The binder covers a surface of helices and loops on a bacterial gamma-glutamylcyclotransferase AIG2-like domain-containing protein. A largely nonpolar helical patch adjoins a more polar region of tyrosines and charged side chains. The 65-residue minibinder initially met this surface mainly through its two helices.

Target sequence: MSSPPPTFSEHLFSYGTLQLEPVQLATFGRKLDGREDAMPGYAMTMLKIDDPEVVATSGKTHHPVVAYTGQSGDRVTGTVFAITPEELQHADDYEVDSYRRDRVVLESGVAAWVYVDATSPRPA

Starting binder sequence: QKSNLELLREIIAYMKKSKDPNFIKKLSKAMKKLIKRLEKEGYKVVIFYEKIGGRLHYFFPEVSQ

Backbone model:
Amino acid sequence: MSSPPPTFSEHLFSYGTLQLEPVQLATFGRKLDGREDAMPGYAMTMLKIDDPEVVATSGKTHHPVVAYTGQSGDRVTGTVFAITPEELQHADDYEVDSYRRDRVVLESGVAAWVYVDATSPRPA
Amino acid sequence: QKSNLELLREIIAYMKKSKDPNFIKKLSKAMKKLIKRLEKEGYKVVIFYEKIGGRLHYFFPEVSQ
Repeated sequence: MSSPPPTFSEHLFSYGTLQLEPVQLATFGRKLDGREDAMPGYAMTMLKIDDPEVVATSGKTHHPVVAYTGQSGDRVTGTVFAITPEELQHADDYEVDSYRRDRVVLESGVAAWVYVDATSPRPA
Repeated sequence: QKSNLELLREIIAYMKKSKDPNFIKKLSKAMKKLIKRLEKEGYKVVIFYEKIGGRLHYFFPEVSQ
């Protein structure tokens, strides 16, 4: 029996800014190694921006969001990372104001955490 | 081996290229963390607001020693 595996016991799936190296370095203090993956039953949708100040400054009336649809043909591609429980807390700190953390089984079979819009329907 | 100043500049570059306000908002959280680190390293950080869509809304820090 070899020594226990490293503390990279959590998986995080990202389709957004956590895929960017400078965000990873700022958030986690290291570049993450990731693999391409996808989460089934989710789709990119366009959600109306409620804040008129944001509409005025950005020139946008809608923004892309990922939401659970439950449709077997829907999928969202992104990157899965193996991280520590401490790093999951850092990801929570980065995401918490705007998103809910969900549990998802990716197409690879990996169970991972993902941050989705707080208004997304919950998977059954 | 990237410095915190280099990372801040990369984040700002991503923010300036984007028209997605959620993407910019998320990057601003990383930017604020890097600014705090740069201040601890002895840099002075000056925040400028950039006018977009006729209203002052985005700020882009400039850093000096």

Every structure and every effect on binding described here was computed, not measured. Each design was made by editing the parent, meaning the best binder up to that point.

## Design 1: positions 14 and 21

If tested, alanine in place of both Tyr14 and Pro21 was expected to come out far behind the parent. Tyr14 had rested against target Leu20 and Pro22, and Pro21 against target Lys60. The edited binder could not be placed reliably, perhaps because alanine offered too little surface at one or both sites.

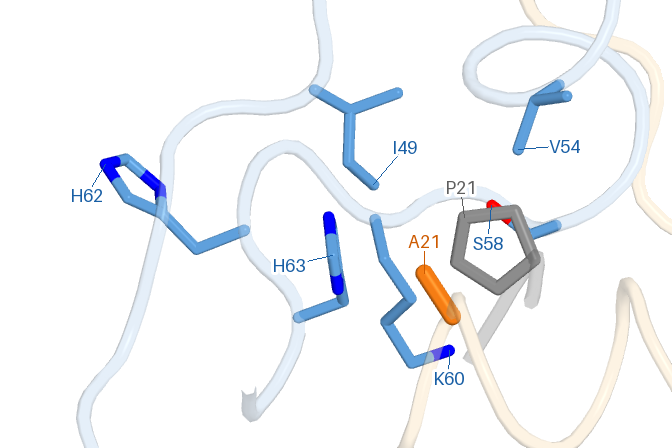
Alanine in place of Pro21 near target Lys60 and His63, with the old side chain gray, the new one orange and target residues blue. Only one of the repeated predictions is pictured each time, with dashes for its possible hydrogen bonds; only those that persist from model to model count as bonds in the text.

## Design 2: positions 10 and 26

Isoleucine in place of both Glu10 and Lys26 was predicted to leave the binder holding much less tightly. No dependable complex emerged. Glu10 had lain against target Pro22, while Lys26 had contacted target Tyr94 and Tyr99 and formed a salt bridge with Glu95. Isoleucine cannot make that charge pair, a plausible part of the cost.

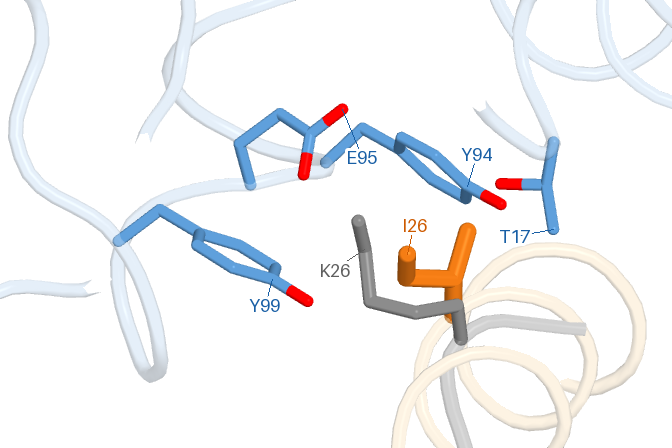
Isoleucine in place of Lys26, overlaid on the parent's pose beside target Tyr94, Glu95 and Tyr99.

## Design 3: positions 2 and 20

Alanine in place of Lys2 and tyrosine in place of Asp20 were flagged as probably far looser in predicted binding. Lys2 had formed a salt bridge with target Glu21, and Asp20 had touched target Pro64. The new pose was too uncertain to show which edit mattered.

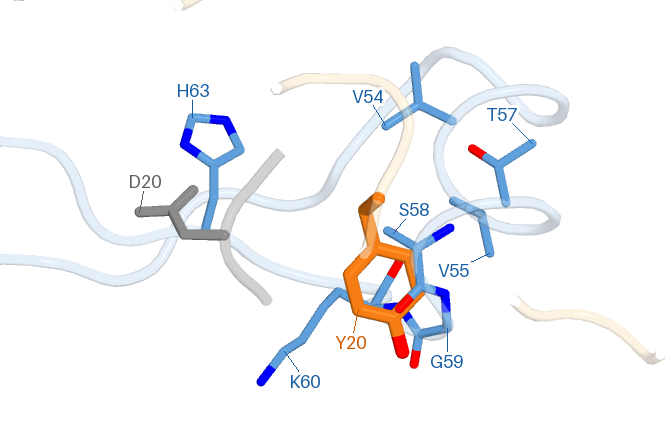
Tyrosine in place of Asp20, overlaid on the parent's pose near target Ser58, Lys60 and His63.

## Design 4: positions 11 and 58

With histidine in place of Ile11 and glutamine in place of Tyr58, predicted binding went down sharply. Ile11 had sat against target Pro22, whereas Tyr58 had no lasting target contact. No reliable pose was found. Polar histidine may have suited the proline poorly, though the strand edit could also have disturbed the binder's fold.

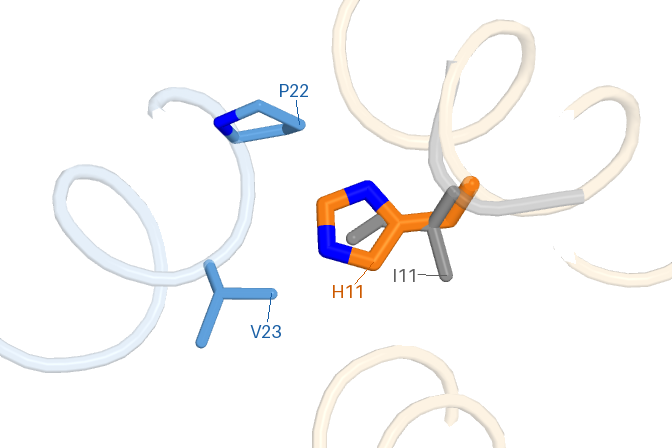
Histidine in place of Ile11, overlaid on the parent's pose beside target Pro22 and Val23.

## Design 5: positions 19 and 27

In a test, arginine in place of Lys19 and alanine in place of Leu27 would be expected to trail the parent badly. Lys19 had only grazed target Lys60, while Leu27 had pressed against target Thr17. Shortening the leucine may have left a gap, but the new complex was too uncertain to confirm one.

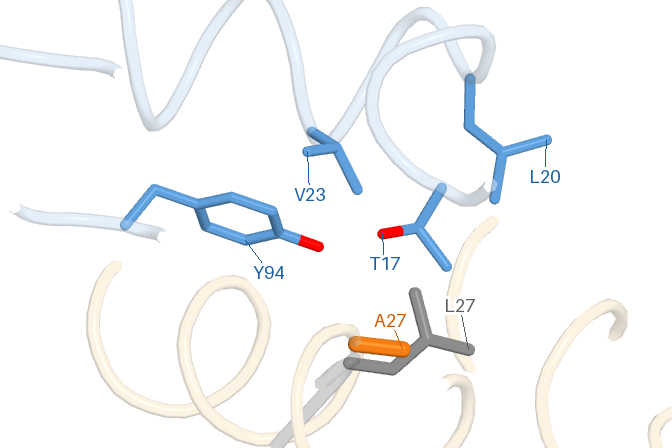
Alanine in place of Leu27, near target Thr17, Leu20, Val23 and Tyr94.

## Design 6: positions 22 and 26

Aspartate in place of Asn22 and arginine in place of Lys26 left the binder less tightly bound in the prediction. Position 22 traded a hydrogen bond to target His63 for one to Tyr99. Arg26 kept the salt bridge to target Glu95 and reached Thr17, while binder Asp20 lost target Pro64. These mixed changes singled out neither edit.

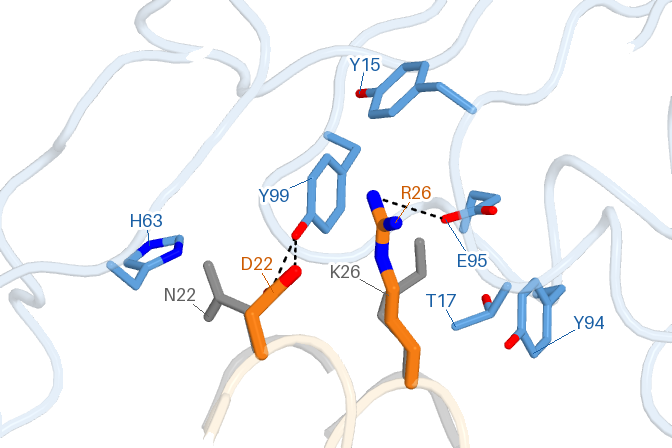
Arginine in place of Lys26 and aspartate in place of Asn22, near target His63, Glu95 and Tyr99.

## Design 7: positions 10 and 52

Valine in place of Glu10 and glutamine in place of Ile52 were flagged as probably looser than the parent in modelled binding. The old side chains had leaned on target Pro22 and Thr57, respectively, and the new binder's placement was doubtful. Valine's poor fit in helices or glutamine's polarity could have contributed.

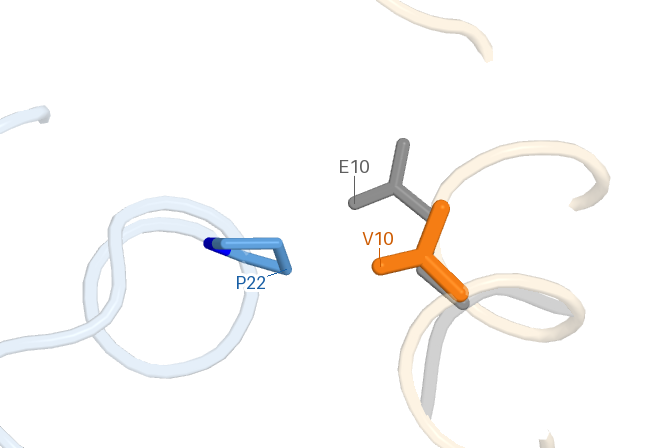
Valine in place of Glu10, beside target Pro22.

## Design 8: positions 14 and 56

With leucine in place of Tyr14 and lysine in place of Leu56, predicted binding went up, and this design became the parent. The edited sites did not explain the gain: Leu14 only brushed target Pro22, where tyrosine had covered Leu20 and Pro22, and position 56 still had no steady partner.

Elsewhere, binder Lys25 and Lys26 gained contact with target Val96, and binder Lys29 hydrogen-bonded to the backbone of target Glu95. This may have outweighed losing the salt bridge to target Glu21, the contact with target Pro64, and binder Lys26's backbone hydrogen bond with target Tyr94.

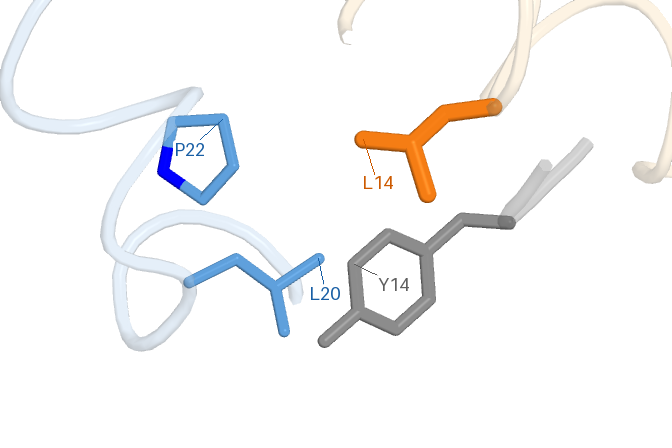
Leucine in place of Tyr14, beside target Leu20 and Pro22.

## Design 9: positions 11 and 22

If tested, valine in place of Ile11 and serine in place of Asn22 were expected to fall far behind the new parent. Ile11 had fitted against target Pro22 and Val23, but valine, one carbon smaller, hardly reached Pro22. Serine gave up contacts that were already faint, so lost nonpolar packing seemed the likelier cause.

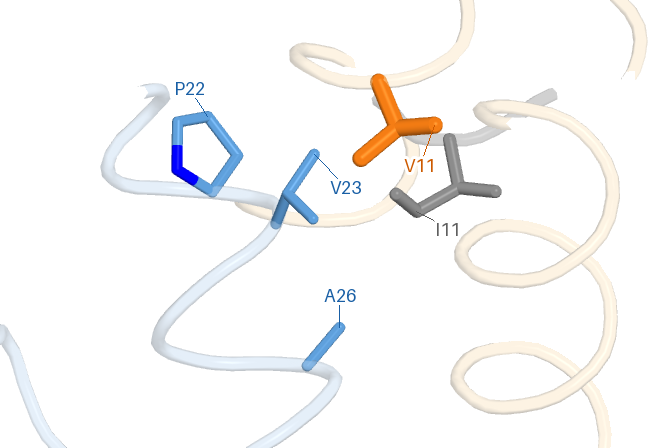
Valine in place of Ile11, near target Pro22, Val23 and Ala26.

## Design 10: positions 10 and 11

Valine in place of both Glu10 and Ile11 was predicted to loosen binding greatly. Both original residues had met target Pro22, and no trustworthy pose remained without them. Adjacent valines may have unsettled the first helix as well as shortening its reach.

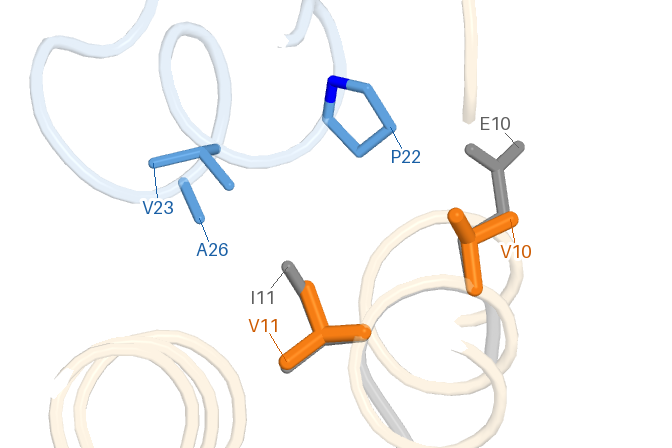
Valine in place of both Glu10 and Ile11, overlaid on the parent's pose near target Pro22, Val23 and Ala26.

## Design 11: positions 22 and 55

Aspartate in place of Asn22 and lysine in place of Arg55 were flagged as probably indistinguishable from the parent in predicted binding. Position 22 stayed at the fringe of the interface. Lys55 formed a salt bridge with target Glu53, where arginine had skimmed Val54 and Thr57. Exposed charge pairs often add little because water competes for them. Neither edit was kept.

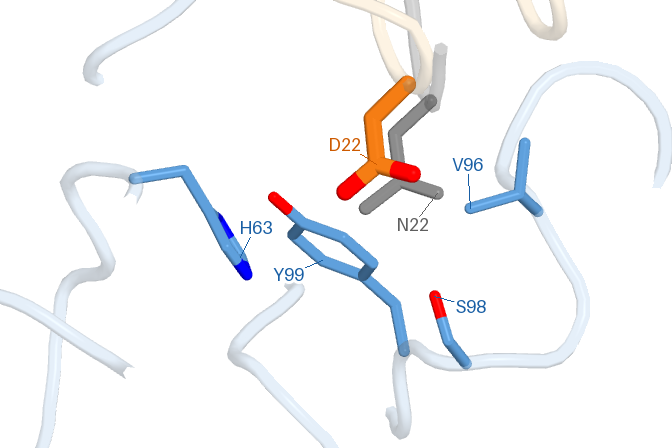
Aspartate in place of Asn22, near target His63, Val96, Ser98 and Tyr99.

## Design 12: positions 19 and 53

With glutamate in place of Lys19 and serine in place of Gly53, computed binding went down. Lys19 had grazed target Ser58, and glutamate merely grazed target Lys60 without forming a salt bridge. Serine lost glycine's light contacts with target Glu53 and Thr57, and may have strained the binder's loop.

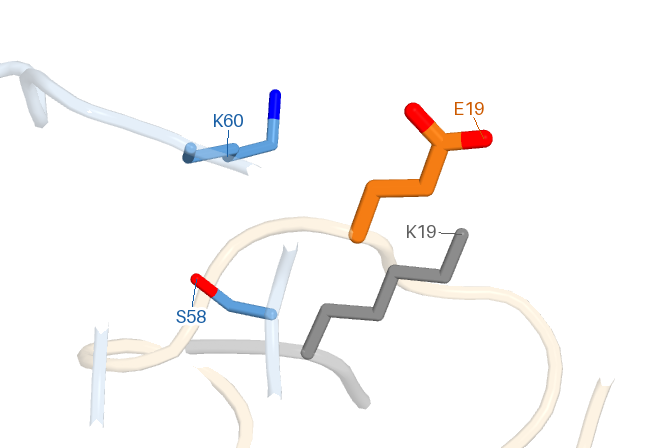
Glutamate in place of Lys19, near target Ser58 and Lys60.

## Design 13: positions 37 and 54

A test of leucine in place of Arg37 and serine in place of Gly54 would be expected to put them far behind the parent. Arg37 had hydrogen-bonded to the backbone of target Leu25 and Ala26, which leucine's side chain cannot do. Binder Lys25 and Lys26 also lost target Val96. New contacts, including a hydrogen bond from Ser54 to target Glu53, apparently did not compensate.

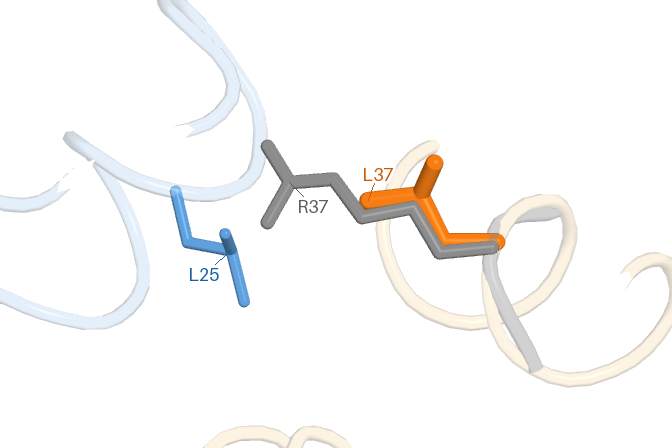
Leucine in place of Arg37 beside target Leu25, with the parent overlaid on the new pose.

## Design 14: positions 7 and 27

Arginine in place of Leu7 and tyrosine in place of Leu27 left the binder with a much weaker predicted hold. Leu7 had nestled against target Pro22 and Leu25, and Leu27 had lightly touched target Val23 and Tyr94. The new pose was unreliable; charge on a nonpolar patch or crowding by tyrosine might explain it.

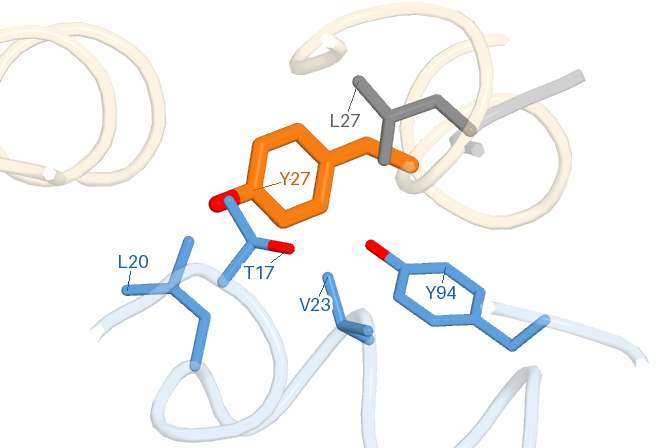
Tyrosine in place of Leu27, near target Thr17, Leu20, Val23 and Tyr94.

## Design 15: positions 19 and 26

Aspartate in place of Lys19 and arginine in place of Lys26 were flagged as probably far tighter in predicted binding, and both were carried forward. Where Lys19 had skimmed target Ser58, Asp19 formed a salt bridge with target Lys60. Arg26 kept lysine's contacts with target Tyr94, Glu95 and Val96, salt bridge included, and added Tyr99.

Arginine's flat, charged tip suits a site that mixes aromatic and acidic residues. Still, the same edit had accompanied a loss in design 6, with a different parent and companion edit, so the credit belonged to the pair.

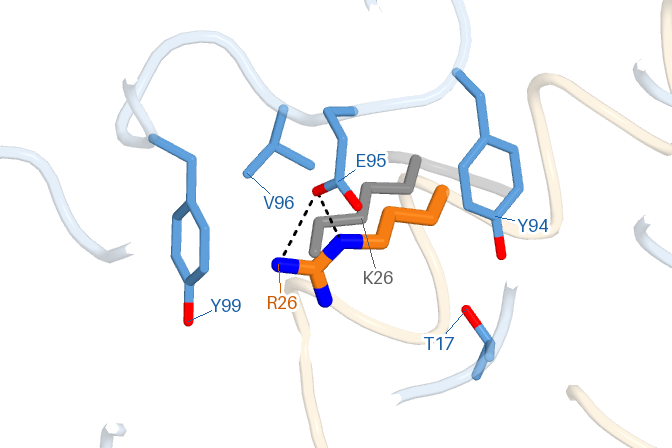
Arginine in place of Lys26, among target Thr17, Tyr94, Glu95, Val96 and Tyr99.

## Design 16: positions 20 and 55

If tested, asparagine in place of Asp20 and lysine in place of Arg55 were expected to finish far behind the new parent. Neither old residue had engaged the target much. Asn20 brushed target Lys60 and Pro64, and Lys55 made a backbone-to-backbone hydrogen bond with target Thr57. The cost may have lain elsewhere, as binder Arg26 lost target Val96 and binder Arg37 lost its bond to target Leu25.

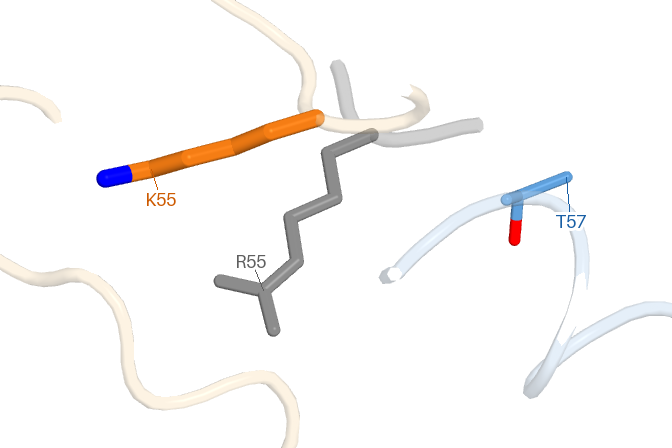
Lysine in place of Arg55 beside target Thr57, with the parent overlaid on the new pose.

## Design 17: positions 20 and 25

Asparagine in place of Asp20 and glutamine in place of Lys25 were predicted to leave binding less tight. Gln25 preserved the contact with target Val96, and Asn20 picked up only glancing contacts. Binder Arg26 gained a hydrogen bond to target Tyr99 but again lost Val96. That recurrence cast suspicion on Asn20, though it was never tried alone.

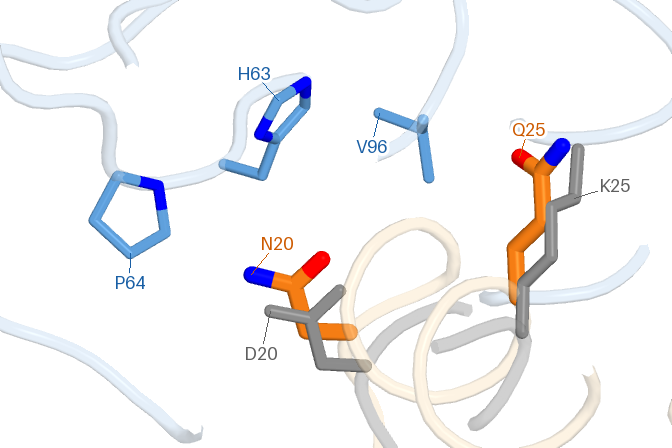
Glutamine in place of Lys25 and asparagine in place of Asp20, near target His63, Pro64 and Val96.

## Design 18: positions 11 and 37

Methionine in place of Ile11 and phenylalanine in place of Arg37 were flagged as probably far looser in computed binding. No convincing complex formed. Phenylalanine could not replace arginine's hydrogen bonds to target Leu25 and Ala26, and flexible methionine may have fitted target Pro22 and Val23 less snugly.

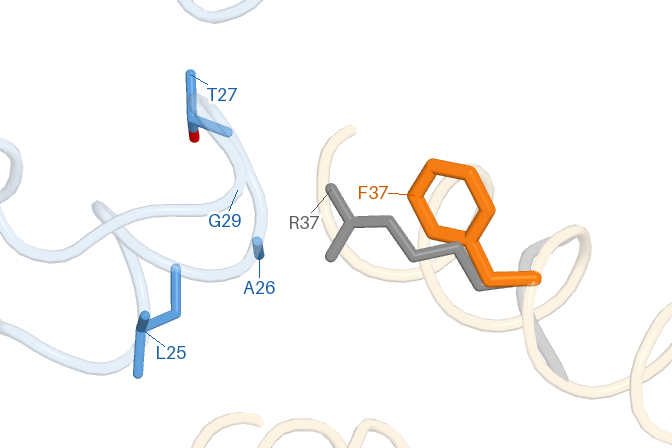
Phenylalanine in place of Arg37, overlaid on the parent's pose near target Leu25, Ala26 and Thr27.

## Design 19: positions 10 and 30

With phenylalanine in place of Glu10 and glutamine in place of Ala30, predicted binding dropped steeply. Glu10 had met target Pro22, and Ala30 had sat against target Tyr94. Larger side chains may not have fitted, although the uncertain pose left this unconfirmed.

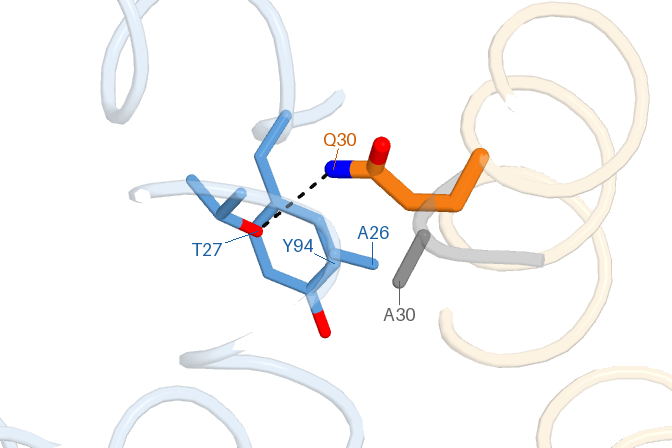
Glutamine in place of Ala30, near target Ala26, Thr27 and Tyr94.

## What the target wants from a binder

Design 15 was the best overall, with predicted binding far stronger than at the start. It carried leucine in place of Tyr14, aspartate in place of Lys19, arginine in place of Lys26 and lysine in place of Leu56.

Final binder sequence: QKSNLELLREIIALMKKSDDPNFIKRLSKAMKKLIKRLEKEGYKVVIFYEKIGGRKHYFFPEVSQ

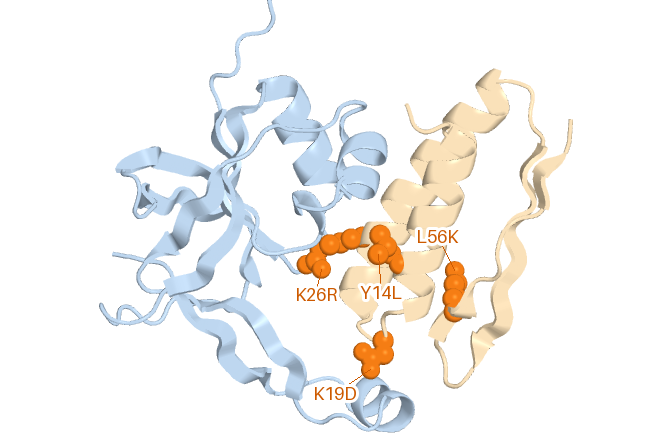
The whole final complex, with the target pale blue, the binder pale orange and side chains that differ from the start as orange spheres.

On the binder's first helix, the predictions favored aliphatic Leu7, Ile11 and Leu14 over target Leu20, Pro22, Val23 and Leu25, with binder Glu10 also against the proline. In the following loop they favored Asp19, whose negative charge paired with target Lys60, in combination with binder Arg26, a long positive side chain meeting target Glu95 among Tyr94, Val96 and Tyr99.

Along the rest of the second helix, the favored design set Phe23 against target Thr17, Lys25 against target Val96, a small Ala30 against target Tyr94 and Leu34 against target Ala26. Binder Lys29, Lys33 and Arg37 supplied long hydrogen-bond donors to the target's backbone.

The predictions disfavored designs that replaced Glu10 or Arg37 with nonpolar residues, put charge at position 7, enlarged Ala30, or altered Ile11, Asp20 or Leu27 in the binder. Because every design carried two edits, these preferences for single positions remain inferences.